The target is a TIGR00153 family protein from Bacillota.

Target sequence: MARVKDSYYFETFVECADYSLQAAKLLKEIMTDYDSTMIGENTKKIHFIEHQGDQVKHNLTKVLARAFITPFDREDIAELSQKIDTMTDSIESVGMRLYTNNIKKIRPDALPVISLLINAVEDVKTLLKEMPNFKRNTAFKDLIIRVNSVEEEADKLFIENMHRLSVEESDPMNVLMWRDIYNALERSVDACEYVADTVEMVVLKNS

Starting nanobody, numbered sequentially along the chain: DVQLVESGGGLVQPGGSLRLSCAASESIFSNSIMAWYRQGPGEQRELVAVISVEGTTSYADSVKGRFTISRDNAKNMVYLLMSNLRPEDTAVYYCNRLTSRPWGQGTQVTVSS

Predicted structure:
Amino acid sequence: MARVKDSYYFETFVECADYSLQAAKLLKEIMTDYDSTMIGENTKKIHFIEHQGDQVKHNLTKVLARAFITPFDREDIAELSQKIDTMTDSIESVGMRLYTNNIKKIRPDALPVISLLINAVEDVKTLLKEMPNFKRNTAFKDLIIRVNSVEEEADKLFIENMHRLSVEESDPMNVLMWRDIYNALERSVDACEYVADTVEMVVLKNS
Amino acid sequence: DVQLVESGGGLVQPGGSLRLSCAASESIFSNSIMAWYRQGPGEQRELVAVISVEGTTSYADSVKGRFTISRDNAKNMVYLLMSNLRPEDTAVYYCNRLTSRPWGQGTQVTVSS
Repeated sequence: MARVKDSYYFETFVECADYSLQAAKLLKEIMTDYDSTMIGENTKKIHFIEHQGDQVKHNLTKVLARAFITPFDREDIAELSQKIDTMTDSIESVGMRLYTNNIKKIRPDALPVISLLINAVEDVKTLLKEMPNFKRNTAFKDLIIRVNSVEEEADKLFIENMHRLSVEESDPMNVLMWRDIYNALERSVDACEYVADTVEMVVLKNS
Repeated sequence: DVQLVESGGGLVQPGGSLRLSCAASESIFSNSIMAWYRQGPGEQRELVAVISVEGTTSYADSVKGRFTISRDNAKNMVYLLMSNLRPEDTAVYYCNRLTSRPWGQGTQVTVSS
């Protein structure tokens, strides 16, 4: 096999995060113009995107197993690729839970959380793009701060949404179903923060 | 009002190429993830290629490496460049927003020796 340039690993991280971004934007479209009769079909479309990311990660794993020289610790490369994959899986899980809970109508307060998720994934993608150039990019720390700030805002919305659900919703089954959706959304934003944390640790180890 | 018009299909020999075009109204195209689907004889419609607003592409395994989706946001156009065509690519091809139900007429692609 021809040697693999260091740029391959960084470009692959960005490509995987871009599939996460596609999945998040598709999820927002599905939830904004929600048709409960189409949710089964629409979750297959989210899975189509996730599958592309999974194939790219699988190829990176194969390359990594045979690589003699890597741009940083091979364990950190594997961990970062896994964290990005988890970000995409978490986003897909929101769509899947809309289906498995048979959600008929989207609660409007979920839409701001989806918008925050998209912002978080965009910031993570930008962070991964800048990873090879962290010494030259004075905004690198600002990107990490932005991801953390989005997570903090999402935490606030999560608390507010859970409280509002308990106050407004009289059907216990709807409360259970929507707690599941809100938790899935929260985990998706958390996954973005975990990727940013991993990037920050890798950068510190290699400074 | 015509909102989606697919064109560029035709009869082609195996190994040949075609370029499909999709003219979409701004109300459909603007800020939308666009996709190409196909439906072969007696088959269900399947997703073939996706392109995000930012230009990130995704492909079904069966066409990866042979098909290229692209978009021209200034003209509200989506394209599918198909190369190294095979008989199993024979289908009516449709474009749409990824989440939309209303379908255009589609454009027939026939790959036959």

All structures and effects described here are computed predictions, and none comes from an assay.

The first design carries S52D in CDR2, and its predicted effect is strongly negative. The binder's Ser52 rests against target Gln22, whereas with aspartate no reliable binding arrangement emerges. The site may have little tolerance for added bulk or charge.

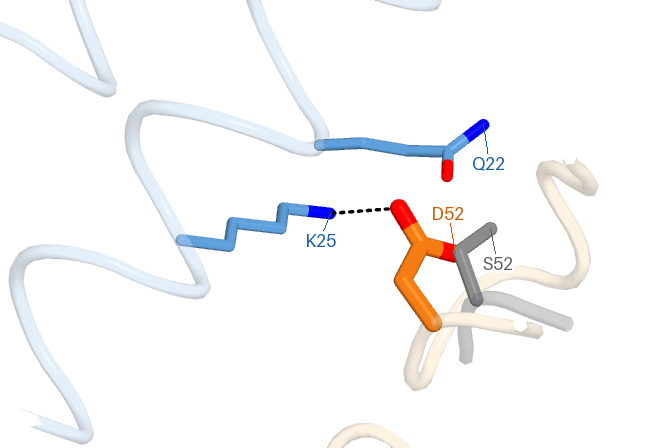
S52D near target Gln22 and Lys25, with the old side chain gray, the new one orange and target residues blue. Here and below, any dashes link polar atoms that lie close in one sampled model; only those that persist from model to model count as bonds in the text.

Y59P, also made on the starting sequence, is predicted to be harmful. Tyr59 of CDR2 hydrogen-bonds through its backbone to target Gln52, and the proline version cannot be placed with confidence. Proline lacks an amide hydrogen and constrains the chain, either of which could upset that bond.

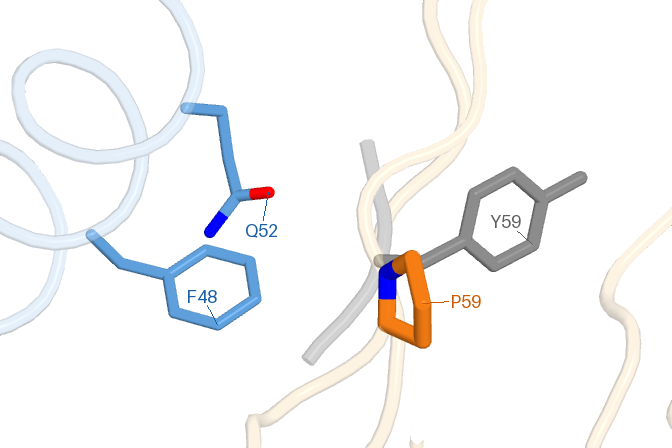
Y59P near target Phe48 and Gln52.

The next design pairs S32R in CDR1 with T57R in CDR2 and is favored by the calculation. Ser32 only grazes target Glu29, while the long, positive arginine forms salt bridges with target Glu29 and Asp33. Position 57 goes from brushing target Tyr19 to a backbone hydrogen bond with it, although binder Thr56 loses its bond to target Asp18. Neither change can be credited alone, and both are carried forward.

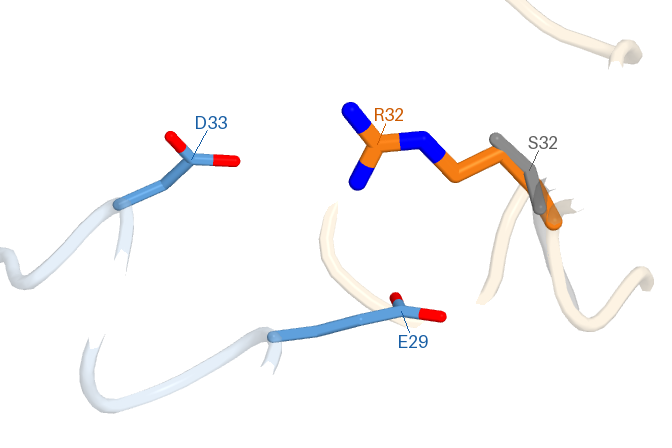
S32R near target Glu29 and Asp33.

Adding S52T and S58Y is predicted to weaken binding greatly. In the best design so far, these CDR2 serines lie close against the target, Ser52 at Gln22 and Ser58 at Phe48 and Gln52. With both enlarged, the complex becomes uncertain. Crowding is plausible at either site.

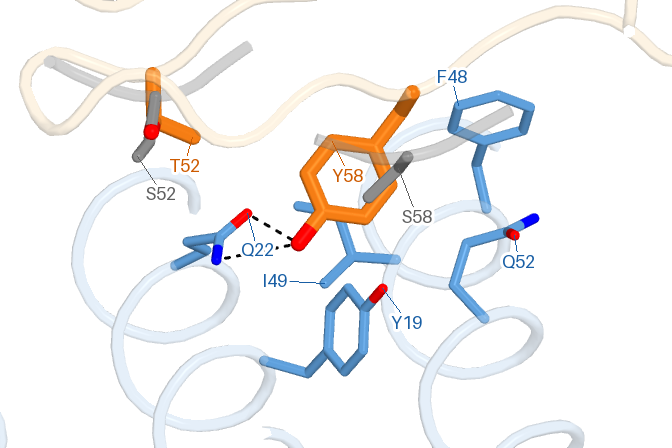
S58Y and S52T with target Tyr19, Gln22, Phe48, Ile49 and Gln52.

I33V together with T56P is strongly disfavored by the calculation. Ile33 of CDR1 leans on target Leu26, while Thr56 touches target Tyr19 and makes a backbone hydrogen bond to target Gln22. The altered binder finds no dependable position. Valine may shorten a useful nonpolar contact and proline may distort CDR2, but their effects cannot be separated.

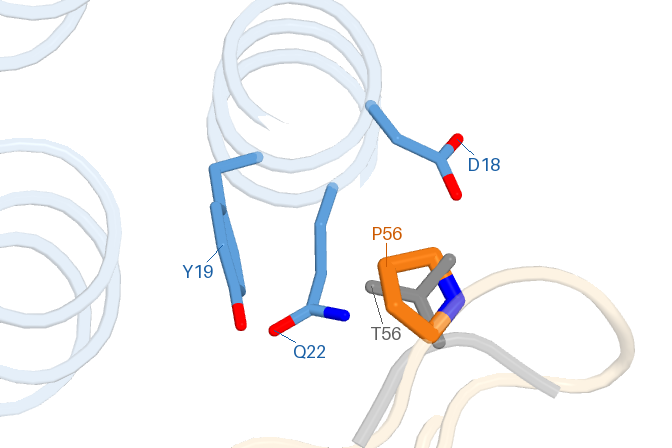
T56P near target Asp18, Tyr19 and Gln22.

T56I on its own is expected to enhance affinity. Isoleucine keeps threonine's backbone bond to target Gln22 and spreads over the helix at Asp18, Leu21 and Gln22. Its longer reach probably outweighs the loss of binder Ser52's packing against Gln22 and of binder Arg57's bond to target Tyr19. Ile56 joins the two arginines in the best design so far.

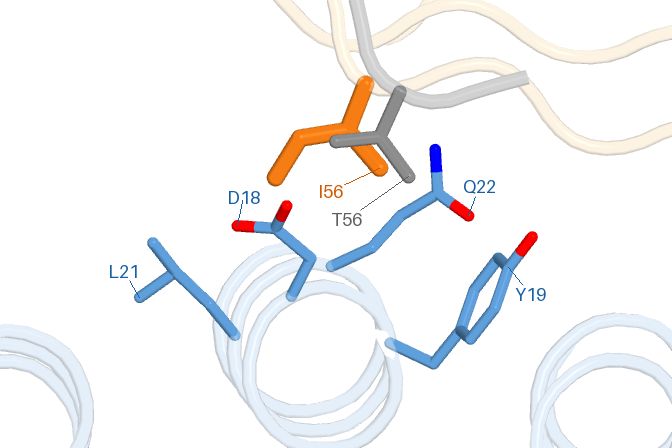
T56I with target Asp18, Tyr19, Leu21 and Gln22.

In CDR3, L98I is predicted to strengthen binding substantially. Both isomers nestle against target Leu26 and Lys45 and form a backbone hydrogen bond to Lys45. The differences lie elsewhere: binder Leu47 now meets target Lys45, binder Thr99 meets target Glu29, and binder Arg101 pairs with target Glu41. Branching closer to the backbone may settle the loop in a better-fitting shape. The change is kept.

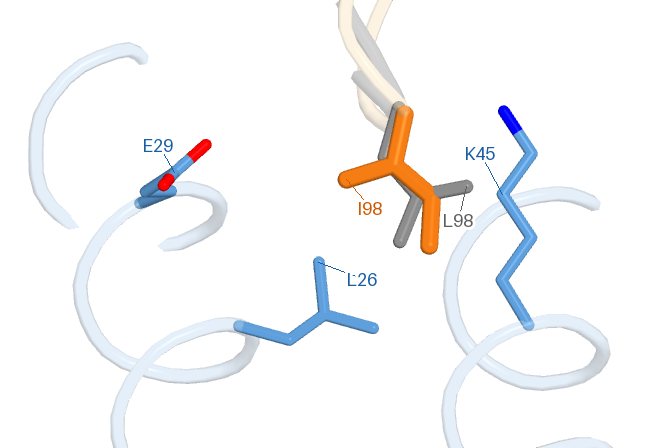
L98I with target Leu26, Glu29 and Lys45.

At the neighboring position, T99A has a large negative predicted effect. Threonine sits against target Glu29 and Ile30, but alanine only skims the surrounding surface, and binder Ile56 also loses touch with target Tyr19. A lone methyl group seems too small to fill this space.

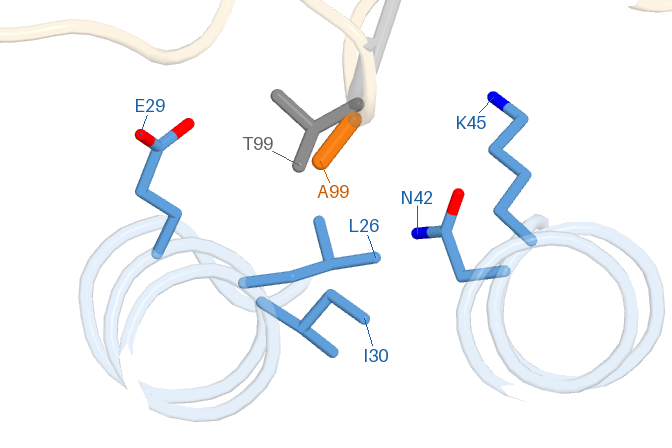
T99A with target Leu26, Glu29, Ile30, Asn42 and Lys45.

The combination of V50T and T99I is expected to reduce affinity sharply. Ile99 retains the contacts with target Glu29 and Ile30 and adds Asn42. Thr50 in CDR2 still meets target Phe48, but brings a hydroxyl to an aromatic surface where valine offers only hydrocarbon, a possible mismatch. Binder Arg57 regains its bond to target Tyr19, while Ser52 loses a hydrogen bond to target Gln22 and Ile56 leaves target Leu21.

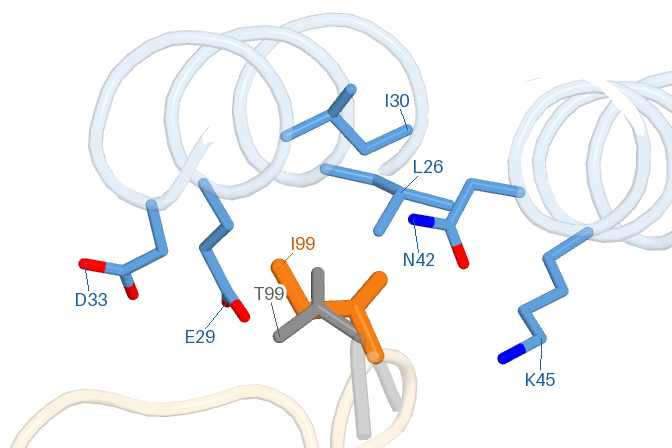
T99I with target Leu26, Glu29, Ile30, Asp33, Asn42 and Lys45.

I56E is predicted to be harmless, though no improvement. Glutamate gives up isoleucine's contacts with target Tyr19 and Leu21 and its backbone bond to Gln22, and lies near the like charge of target Asp18. In return it forms a salt bridge with target Lys25. Neighboring contacts also rearrange, and gains and losses appear to cancel. Ile56 stays.

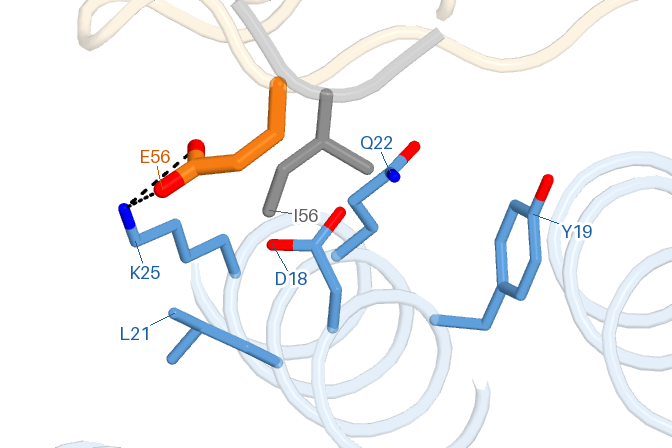
I56E with target Asp18, Tyr19, Leu21, Gln22 and Lys25.

The calculation strongly disfavors S58F. The ring keeps serine's contacts with target Phe48 and Gln52 and extends to Tyr19 and Ile49, but cannot hydrogen-bond to Gln22. Binder Ile56 loses its hold on target Leu21 and its bond to Gln22, and binder Lys64 its bond to Gln52. The bulky side chain apparently gains surface at its neighbors' expense.

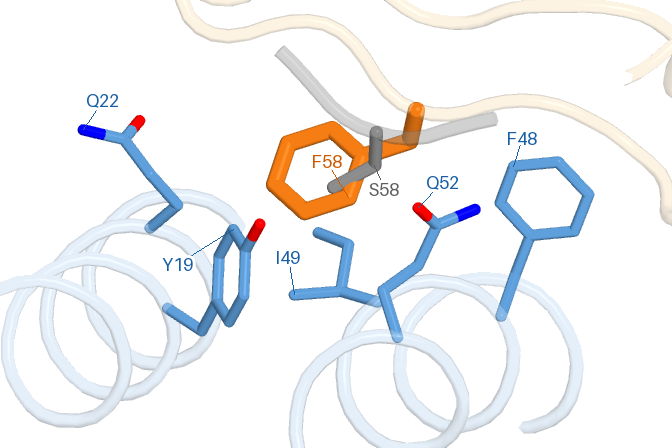
S58F with target Tyr19, Gln22, Phe48, Ile49 and Gln52.

Two CDR3 changes, I98V and R101S, are together predicted to weaken binding. Valine preserves isoleucine's contacts with target Leu26 and Lys45. Arg101 lies along target Met38 and forms a salt bridge with Glu41, whereas serine makes no lasting contact. That is the most visible loss, but the smaller valine may also contribute.

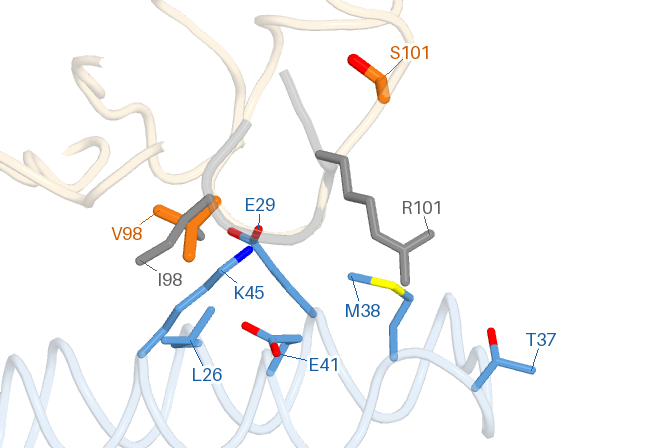
I98V and R101S with target Leu26, Glu29, Thr37, Met38, Glu41 and Lys45.

For R32G, the predicted effect is neutral. Glycine loses the salt bridge to target Asp33 and scarcely reaches Glu29, but binder Arg97 now pairs with Glu29. This acidic patch seems able to take its positive partner from either loop. Arg32 is dispensable here, although it remains in the best design so far.

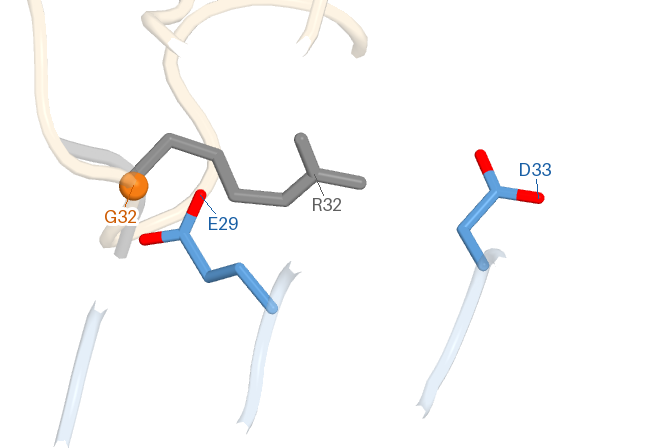
R32G near target Glu29 and Asp33.

I56V with I98D is predicted to be very harmful, and the binder shifts on the target. Val56 touches only target Gln22 and Lys25. Asp98 abandons target Leu26 and Lys45 for Met38 and the like-charged Glu41, while CDR1 acquires different partners. Putting a carboxylate into a nonpolar site could explain the displacement, though the two changes are not isolated.

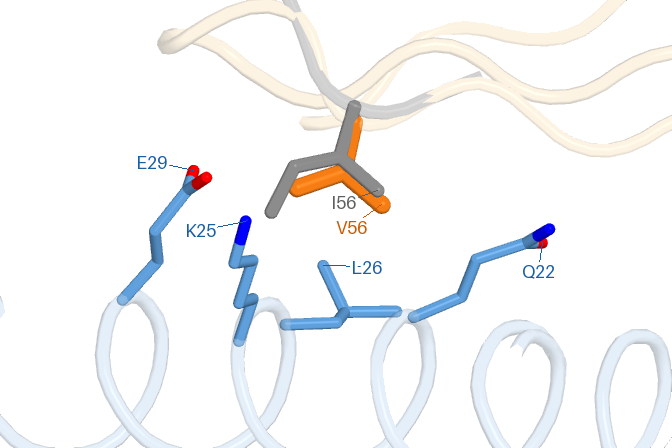
I56V with target Gln22, Lys25, Leu26 and Glu29, the old binder overlaid on the new pose.

S58T combined with T99I leaves predicted binding essentially unchanged, and neither is adopted. Unlike phenylalanine, Thr58 keeps the hydrogen bond to target Gln22 while reaching Tyr19 and Ile49. Ile99 again adds target Asn42, and binder Arg97 replaces Arg32 as the partner of target Asp33. Tolerance of Ile99 here suggests that V50T was the main liability in the earlier pair.

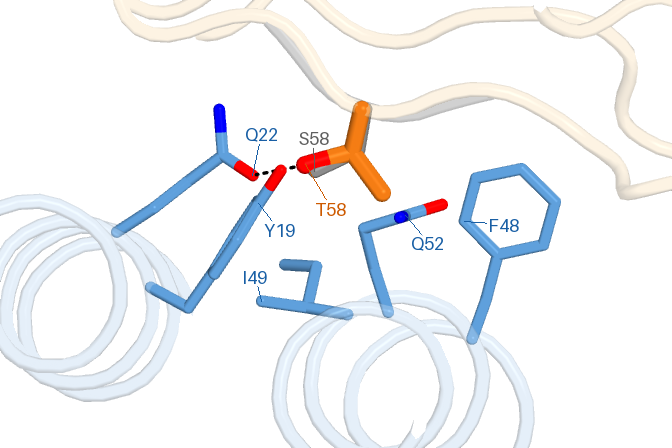
S58T with target Tyr19, Gln22, Phe48, Ile49 and Gln52.

V53T in CDR2 is predicted to be harmless and brings no gain, so it is not kept. Neither side chain makes a persistent contact with the target. The same substitution that is suspect at position 50 seems to matter little away from the interface.

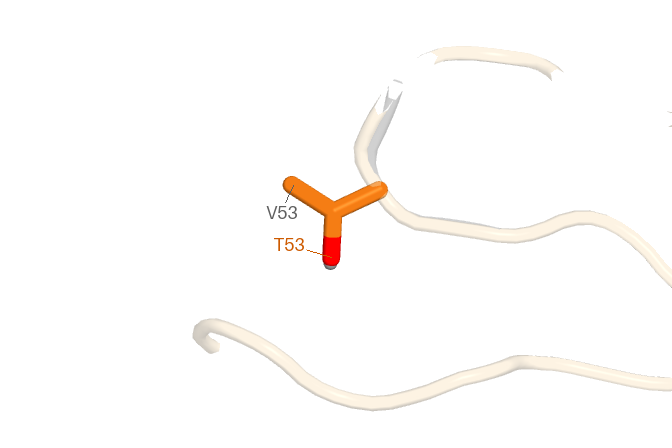
V53T, with no target residue close enough to be drawn.

The best design overall carries S32R, T56I, T57R and L98I. It is strongly favored over the start by the calculation, and its interface is predicted with confidence.

Final sequence: DVQLVESGGGLVQPGGSLRLSCAASESIFSNRIMAWYRQGPGEQRELVAVISVEGIRSYADSVKGRFTISRDNAKNMVYLLMSNLRPEDTAVYYCNRITSRPWGQGTQVTVSS

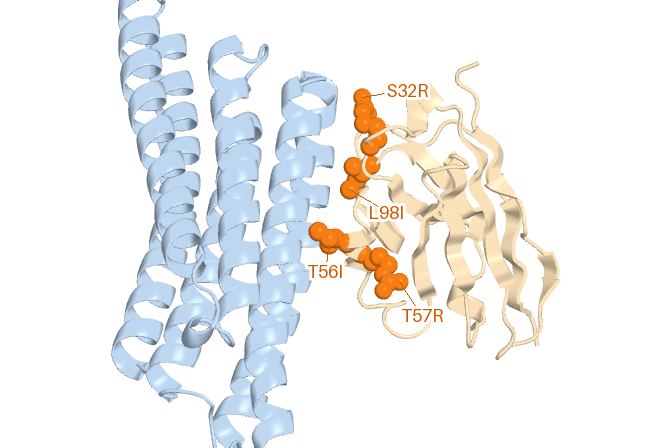
The final complex, with the target pale blue, the binder pale orange and side chains that differ from the start as orange spheres.

For this largely helical site, the predictions favor closely fitted nonpolar side chains accompanied by polar contacts. In CDR3, they favor isoleucine at 98 against target Leu26 and Lys45, and something larger than alanine at 99 against Glu29 and Ile30. Arg101, opposite target Glu41, appears worth keeping, and the target's Glu29 and Asp33 can pair with either binder Arg32 or Arg97.

In CDR2, the predictions favor serine at 52 and a small hydroxyl-bearing residue at 58, both bonding to target Gln22. Position 56 does best with a longer side chain, either isoleucine along the helix or glutamate reaching target Lys25. Val50 probably needs to stay nonpolar against target Phe48. Binder Ile33, Tyr37, Leu47, Glu54, Asp61 and Lys64 also contact the target, but are not varied individually.

The changes to avoid, on these predictions, are aspartate at 52, an aromatic ring at 58, proline at 59 and alanine at 99. Proline at 56 and aspartate at 98 are also suspect, although each appears only alongside another change.